# Reading a nanobody's interface with a phage tail fiber assembly protein

The starting design is a nanobody with no reliably modelled position on its target, a phage tail fiber assembly protein (possibly just one domain of it).

Target: MKDAEAEKLFRIREAEGTKNSLMQVAGEHIAPLQDAADLEIATEEETSLLEAWKKYRVLLNRVDTSTAPDIEWPIIPAL

Starting nanobody: QVQLVESGGGLVQPGGSLRLSCAASGFPIEKSFMYWVRQAPGKGPEWLSHMYPYGDNAKYTDSVKGRFTISRDNAKNTLYLQMNSLKPDDTAVYYCVALALEGPPGIYWGQGTQVTVSS

Backbone model:
């Protein structure tokens, strides 16, 4: 059972790294869309996509990595 | 350079089966979220299935659950979609999509492979 304990800790570390990387990806997608919205030049498509990525980031931030490997990751917005 | 190449599409009769492959290069699929997406004529893209990084955890949309199986071979860096009990409504271009967390991080799409289900 020591192998099971080590596996659990490894999966938690993996999940933490995954969450951090996904937060970075989400931020990179949000930033230019937010700029367009802030300048009041966002298209309808850009506005919808901004909302979708913000919802994704909210759900992602709520992910509890201590439940690894039984994590339900949010699905990226469809493009 | 990141590349995703789909193959295995074709014409099949209703009730038939196909296995799609997606050969990936430039990043490790084991450390990535991997997706199958399809786009039927005149419709928007539909997310069908995906696998989480590290392991075999997979999720399916309701319309394909029980008929389609996503899997991967990390040694070959290749993603698969086994499609059984195919229906005319499954006719679409099927895309492999990766959310790569290592290599150049980003979202990458393949060129697609056509699946046609017709009597």

Every structure and binding change here is computed, and none has been confirmed by measurement. Residues are numbered sequentially along each chain, without an antibody numbering scheme. All mutations are in the binder. Each mutant is built on, and compared with, the current lead, meaning the best design so far.

## The CDR1 and CDR2 loops

Binder Y35, in CDR1, has no dependable contacts yet. What is the binding consequence of Y35A?

Prediction: Reduced binding, so the starting design stays. The mutant also lacks a trustworthy pose, leaving the loss unexplained.

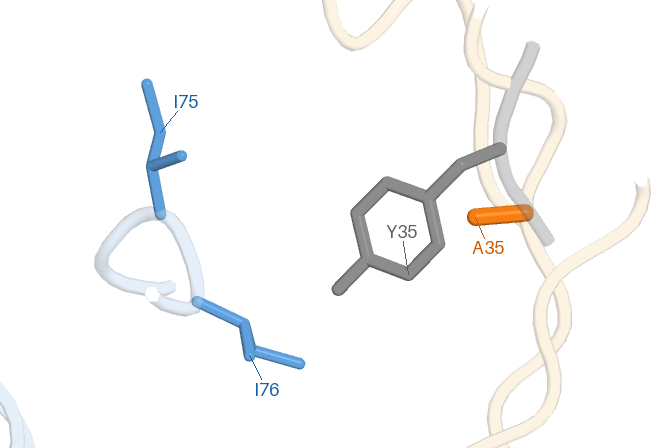
Y35A near target I75 and I76, with the old side chain gray, the new one orange and target residues blue. In every panel, a dashed line is a polar contact in that particular model; the description keeps to bonds found in a majority of the models.

Binder Y52 and Y54, in CDR2, likewise have no known partners. If Y52D/Y54F were made, would binding suffer?

Prediction: No, it would improve, and this mutant becomes the current lead. A credible pose appears, with D52 against target W73 and F54 against target E14. Shedding a ring and a hydroxyl may let the loop settle closer, but neither mutation can take the credit alone.

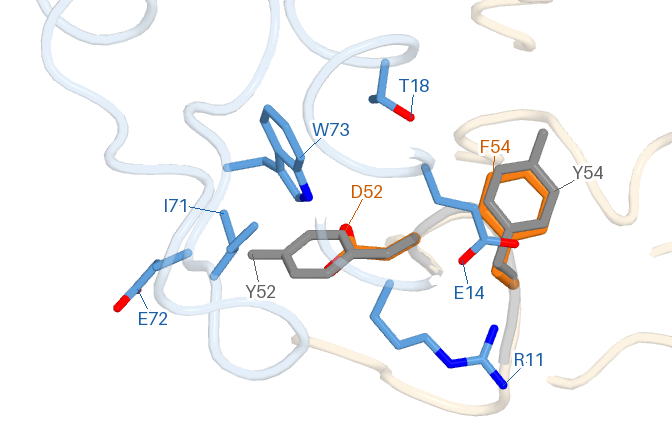
Y52D/Y54F with target R11, E14, T18 and W73.

## CDR3 and the target's helices

Binder G106 makes no lasting contact with the target. Does G106D disrupt the association?

Prediction: No, association is promoted, and G106D is carried forward. The aspartate hydrogen-bonds to target H29, and neighbouring binder P105 now rests on target S21. The likely benefit is a polar anchor that glycine, lacking a side chain, cannot offer.

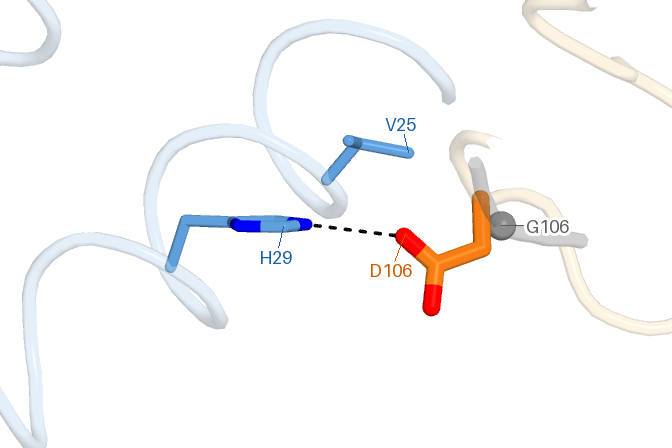
G106D with target V25 and H29.

Binder F54 lies against target E14, while binder I107 nestles among target V25, W53 and I76. Does F54M/I107D loosen the binder's hold?

Prediction: Yes, the hold is greatly reduced, and the mutant is set aside. It has no reliable pose. Putting a charge among greasy side chains is probably costly, though losing the ring at 54 may also matter.

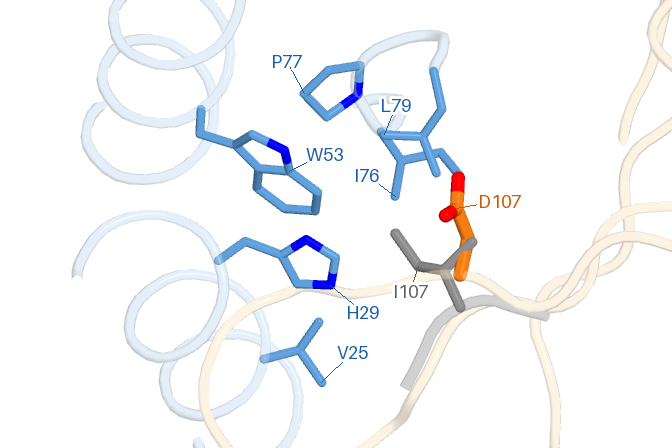
I107D, laid onto the earlier design's pose, with target V25, W53 and I76.

Binder L99 contacts target L22 and I76, and binder I107 still meets target V25, W53 and I76. What does L99W/I107N do to affinity?

Prediction: Reduces it sharply, so the current lead stands. Again no dependable pose emerges. Tryptophan may crowd the leucine's space and asparagine may be too polar for this patch, but their effects cannot be separated.

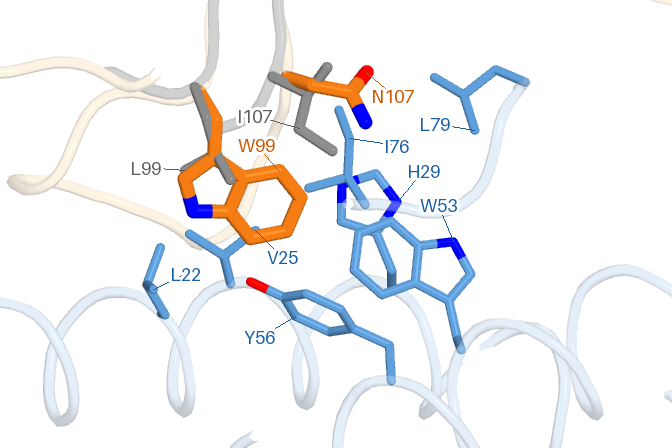
L99W/I107N, laid onto the earlier design's pose, with target L22, V25, W53 and I76.

## Along CDR1

In the current lead, binder Y35 leans on target I76. What's the likely effect of Y35D?

Prediction: Likely no real change, and the mutation is not kept. D35 still meets target I76, joined by binder V97, while binder H50 leaves target I75 and binder P105 leaves target S21. The ring seems dispensable here, perhaps because gains and losses balance.

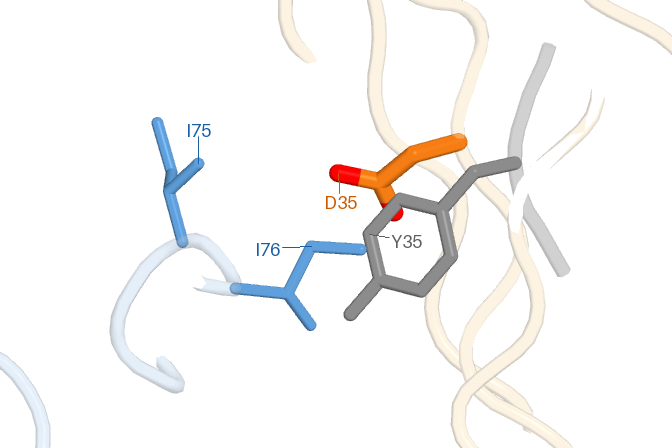
Y35D with target I75 and I76.

Binder E30 has no persistent partner on the target. How does E30D bear on binding?

Prediction: Enhanced binding, giving a new lead. D30 has no regular partner either, and binder P105 loses its contact with target S21. The contacts do not explain this gain.

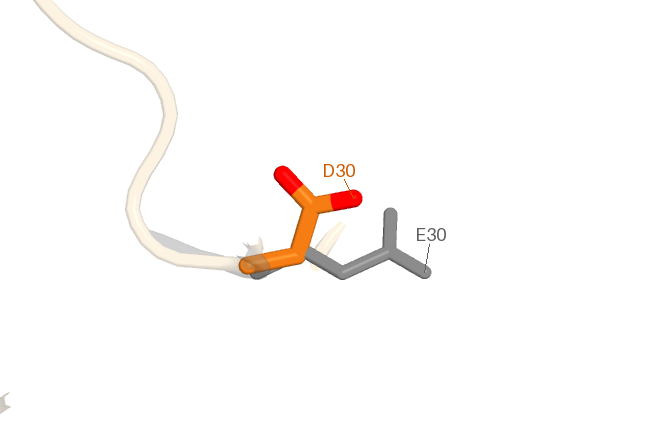
E30D, with no target residue close enough to be drawn.

## CDR3 beside target L22 and V25

Binder L101 sits against target T18 and L22. If L101M were made, would binding suffer?

Prediction: Yes, it would, so leucine stays. Methionine reaches the same two residues, and binder F54 even adds contacts with target T18 and W73. The contacts give no clear cause, though a flexible, unbranched chain may fit less snugly.

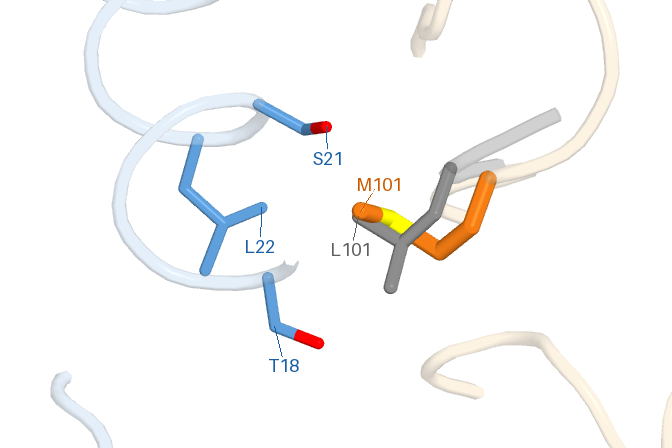
L101M with target T18, S21 and L22.

Take the same leucine, still on target T18 and L22. Does L101F disrupt the association?

Prediction: Yes, severely, and the current lead is unchanged. The ring contacts target S21 and L22 but gives up T18. Both replacements are hydrophobic, which suggests that shape matters here as well as greasiness.

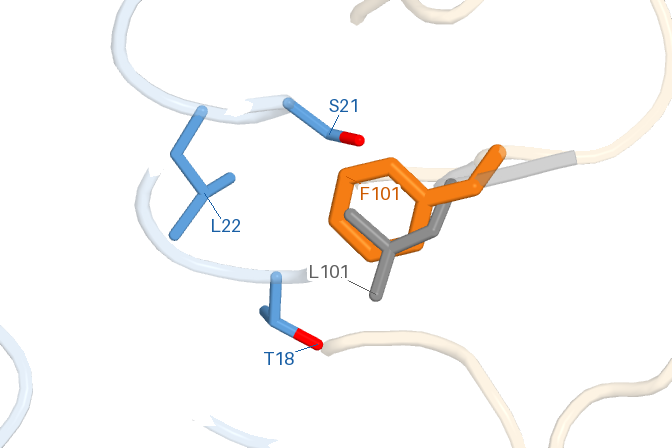
L101F with target T18, S21 and L22.

Binder P105 only grazes target V25. Does P105V weaken the binder's hold?

Prediction: No, the hold becomes firmer, and this mutant takes the lead. Valine also just brushes target V25, but binder I107 gains a contact with that residue, while binder D52 loses target W73. Removing proline's backbone constraint may help CDR3 seat itself.

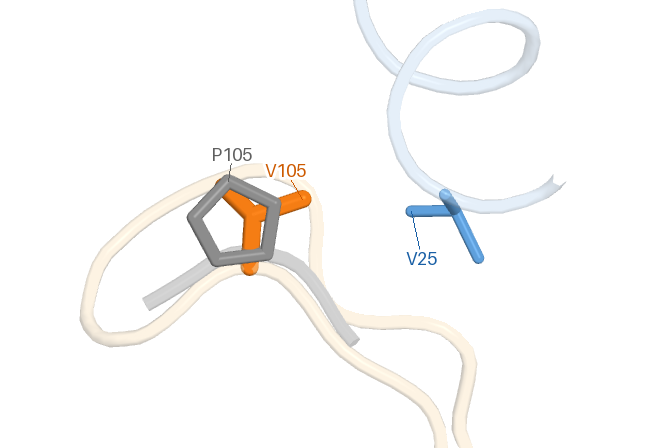
P105V with target V25.

## Across the three loops

Binder Y35 rests on target I76, and binder D52 skims target I71 and W73. What does Y35N/D52N do to affinity?

Prediction: Raises it, and both mutations are carried forward. N35 keeps target I76, while N52 lightly touches target R11 and W73. Binder H50 moves from target I75 to W73, binder P53 gains target T18, and binder F54 trades target E14 for F10. Binder I107 leaves target V25. The pair appears to reseat CDR2, though the share due to each is unknown.

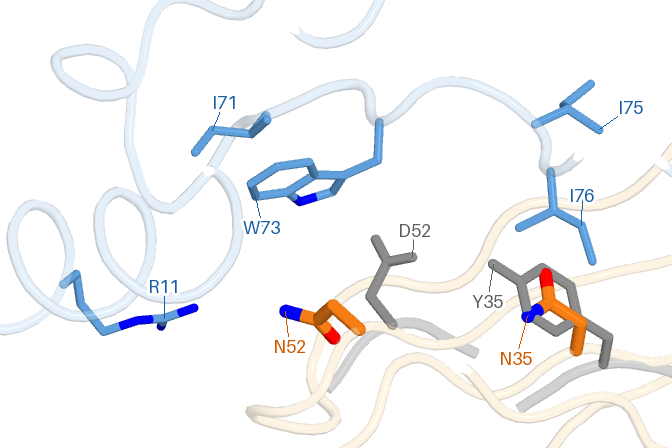
Y35N/D52N with target R11, I71, W73 and I76.

Binder L101 now contacts target T18, S21 and L22. What's the likely effect of L101H?

Prediction: Likely a large loss in binding, so leucine is retained. The mutant cannot be placed with confidence. A flat, polar ring presumably matches neither leucine's shape nor its hydrophobicity.

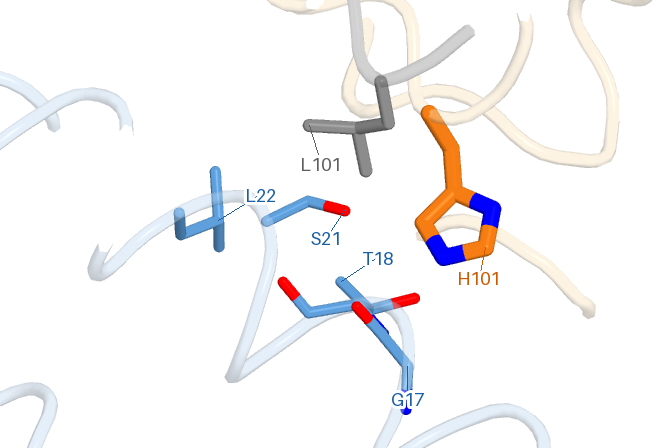
L101H with target T18, S21 and L22.

Binder F54 lies on target F10 and R11, and binder K59 brushes target E72, W73 and I75. What follows for binding from F54W/K59M?

Prediction: Much reduced binding, and neither mutation is kept. No reliable pose remains. The larger ring may not fit, or the lysine's charge may be missed near target E72.

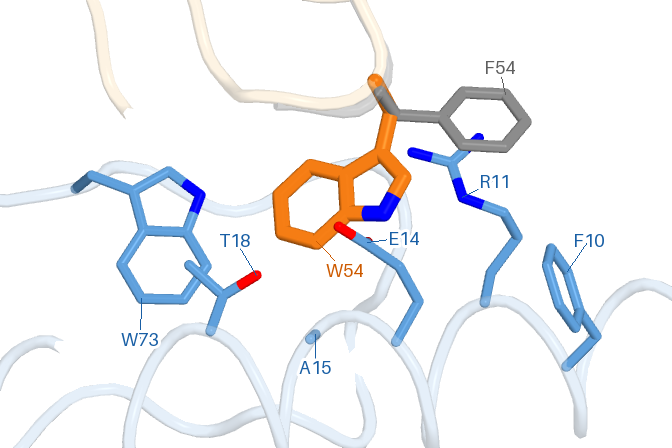
F54W, laid onto the earlier design's pose, with target F10, R11, E14 and W73.

Binder D56 forms a salt bridge with target R11, while binder K59 still skims target E72, W73 and I75. If D56T/K59R were made, would binding suffer?

Prediction: Yes, it would, and the current lead stands. R59 forms a salt bridge with target E72, contacts target I75 and hydrogen-bonds to the backbone of target W73. However, T56 has no stable partner. Binder F54 slides from target F10 and R11 to E14, T18 and W73, and binder P53 loses target T18. The original salt bridge may position CDR2 in a way the new bonds cannot replace.

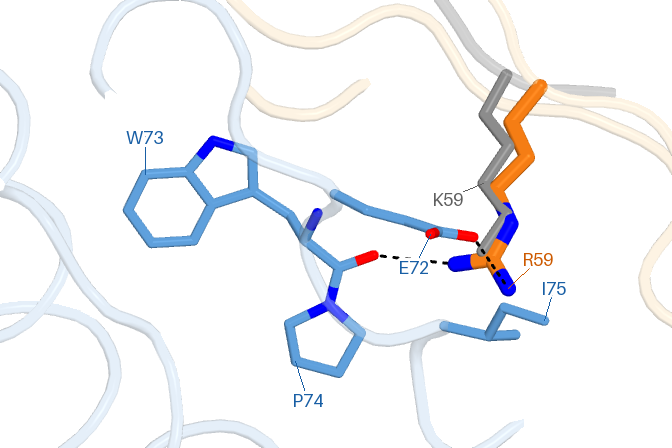
K59R with target E72, W73 and I75.

Binder N35 contacts target I76, and binder V105 lightly touches target S21, Q24, V25 and E28. Does N35Y/V105P, which restores two starting residues, disrupt the association?

Prediction: Yes, badly, so the mutant is dropped. Y35 covers target I75 and I76, and P105 grazes target V25 and E28. Binder H50 returns from target W73 to I75 and binder F54 from target F10 to E14, while binder P53 loses target T18 and binder I107 regains target V25. This reversal suggests that N52 alone cannot maintain the lead's arrangement.

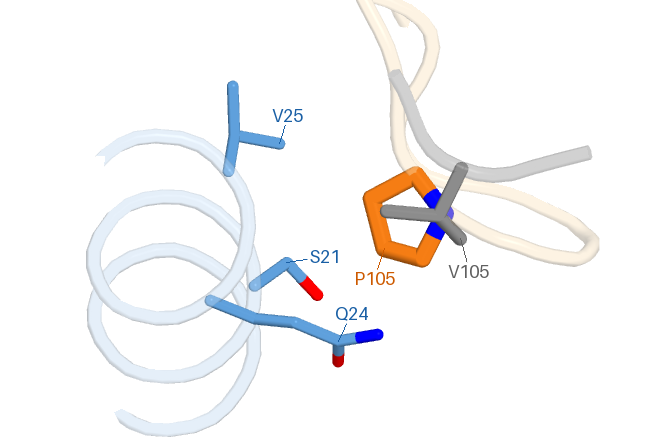
V105P with target S21, Q24 and V25.

Binder I107 sits against target H29 and W53. Does I107Y reduce the binder's hold?

Prediction: Yes, greatly, and isoleucine stays. Tyrosine keeps both partners and hydrogen-bonds to the backbone of target P77, and binder N57 gains a hydrogen bond to the backbone of target P69. Yet binder framework residue P45 loses target L79. The bulkier ring may shift the target's tail at a cost that outweighs the added bonds.

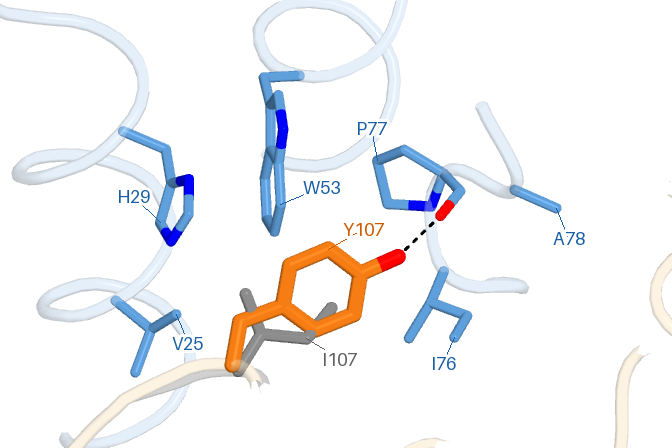
I107Y with target H29, W53 and P77.

Binder F33 contacts target T18, L22 and W73, and binder D56 pairs with target R11. What does F33Y/D56F do to affinity?

Prediction: Reduces it steeply, leaving the current lead in place. The pose becomes unreliable. The mutant both adds a hydroxyl to a largely hydrophobic site and removes the salt bridge, and either could be responsible.

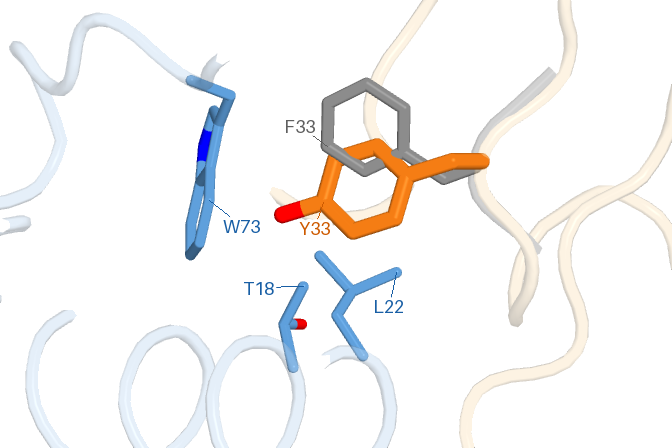
F33Y, laid onto the earlier design's pose, with target T18, L22 and W73.

## The whole interface

The best design carries E30D/Y35N/Y52N/Y54F/P105V/G106D. It has a confidently modelled interface and is predicted to bind far better than the start.

Final nanobody: QVQLVESGGGLVQPGGSLRLSCAASGFPIDKSFMNWVRQAPGKGPEWLSHMNPFGDNAKYTDSVKGRFTISRDNAKNTLYLQMNSLKPDDTAVYYCVALALEGPVDIYWGQGTQVTVSS

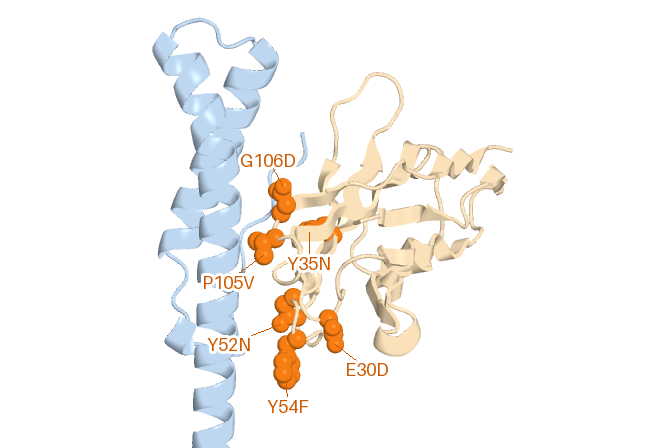
The final complex, with the target pale blue, the binder pale orange and side chains that differ from the start as orange spheres.

What does this target want from a binder? The predictions favor a closely fitted hydrophobic core. Binder F33, L99 and L101 gather around target L22, binder I107 meets target H29 and W53, and binder F54 covers target F10 and R11. Binder N35 and V97, with framework residues V37, P45 and W47, cradle the target's tail from I75 to L79.

Around that core, the predictions favor aspartates at binder 56 and 106, facing target R11 and H29. They also favor valine over proline at 105, asparagines together at 35 and 52, and, for unclear reasons, aspartate at 30.

The clearest things to avoid are rings in place of the branched aliphatic residues at binder 101 and 107, and methionine at 101. Polar residues at 107, tryptophan at 99, and replacements for F33, F54 or D56 also look risky, although each was tried only alongside another mutation. On this surface, extra hydrogen bonds do not by themselves improve predicted binding.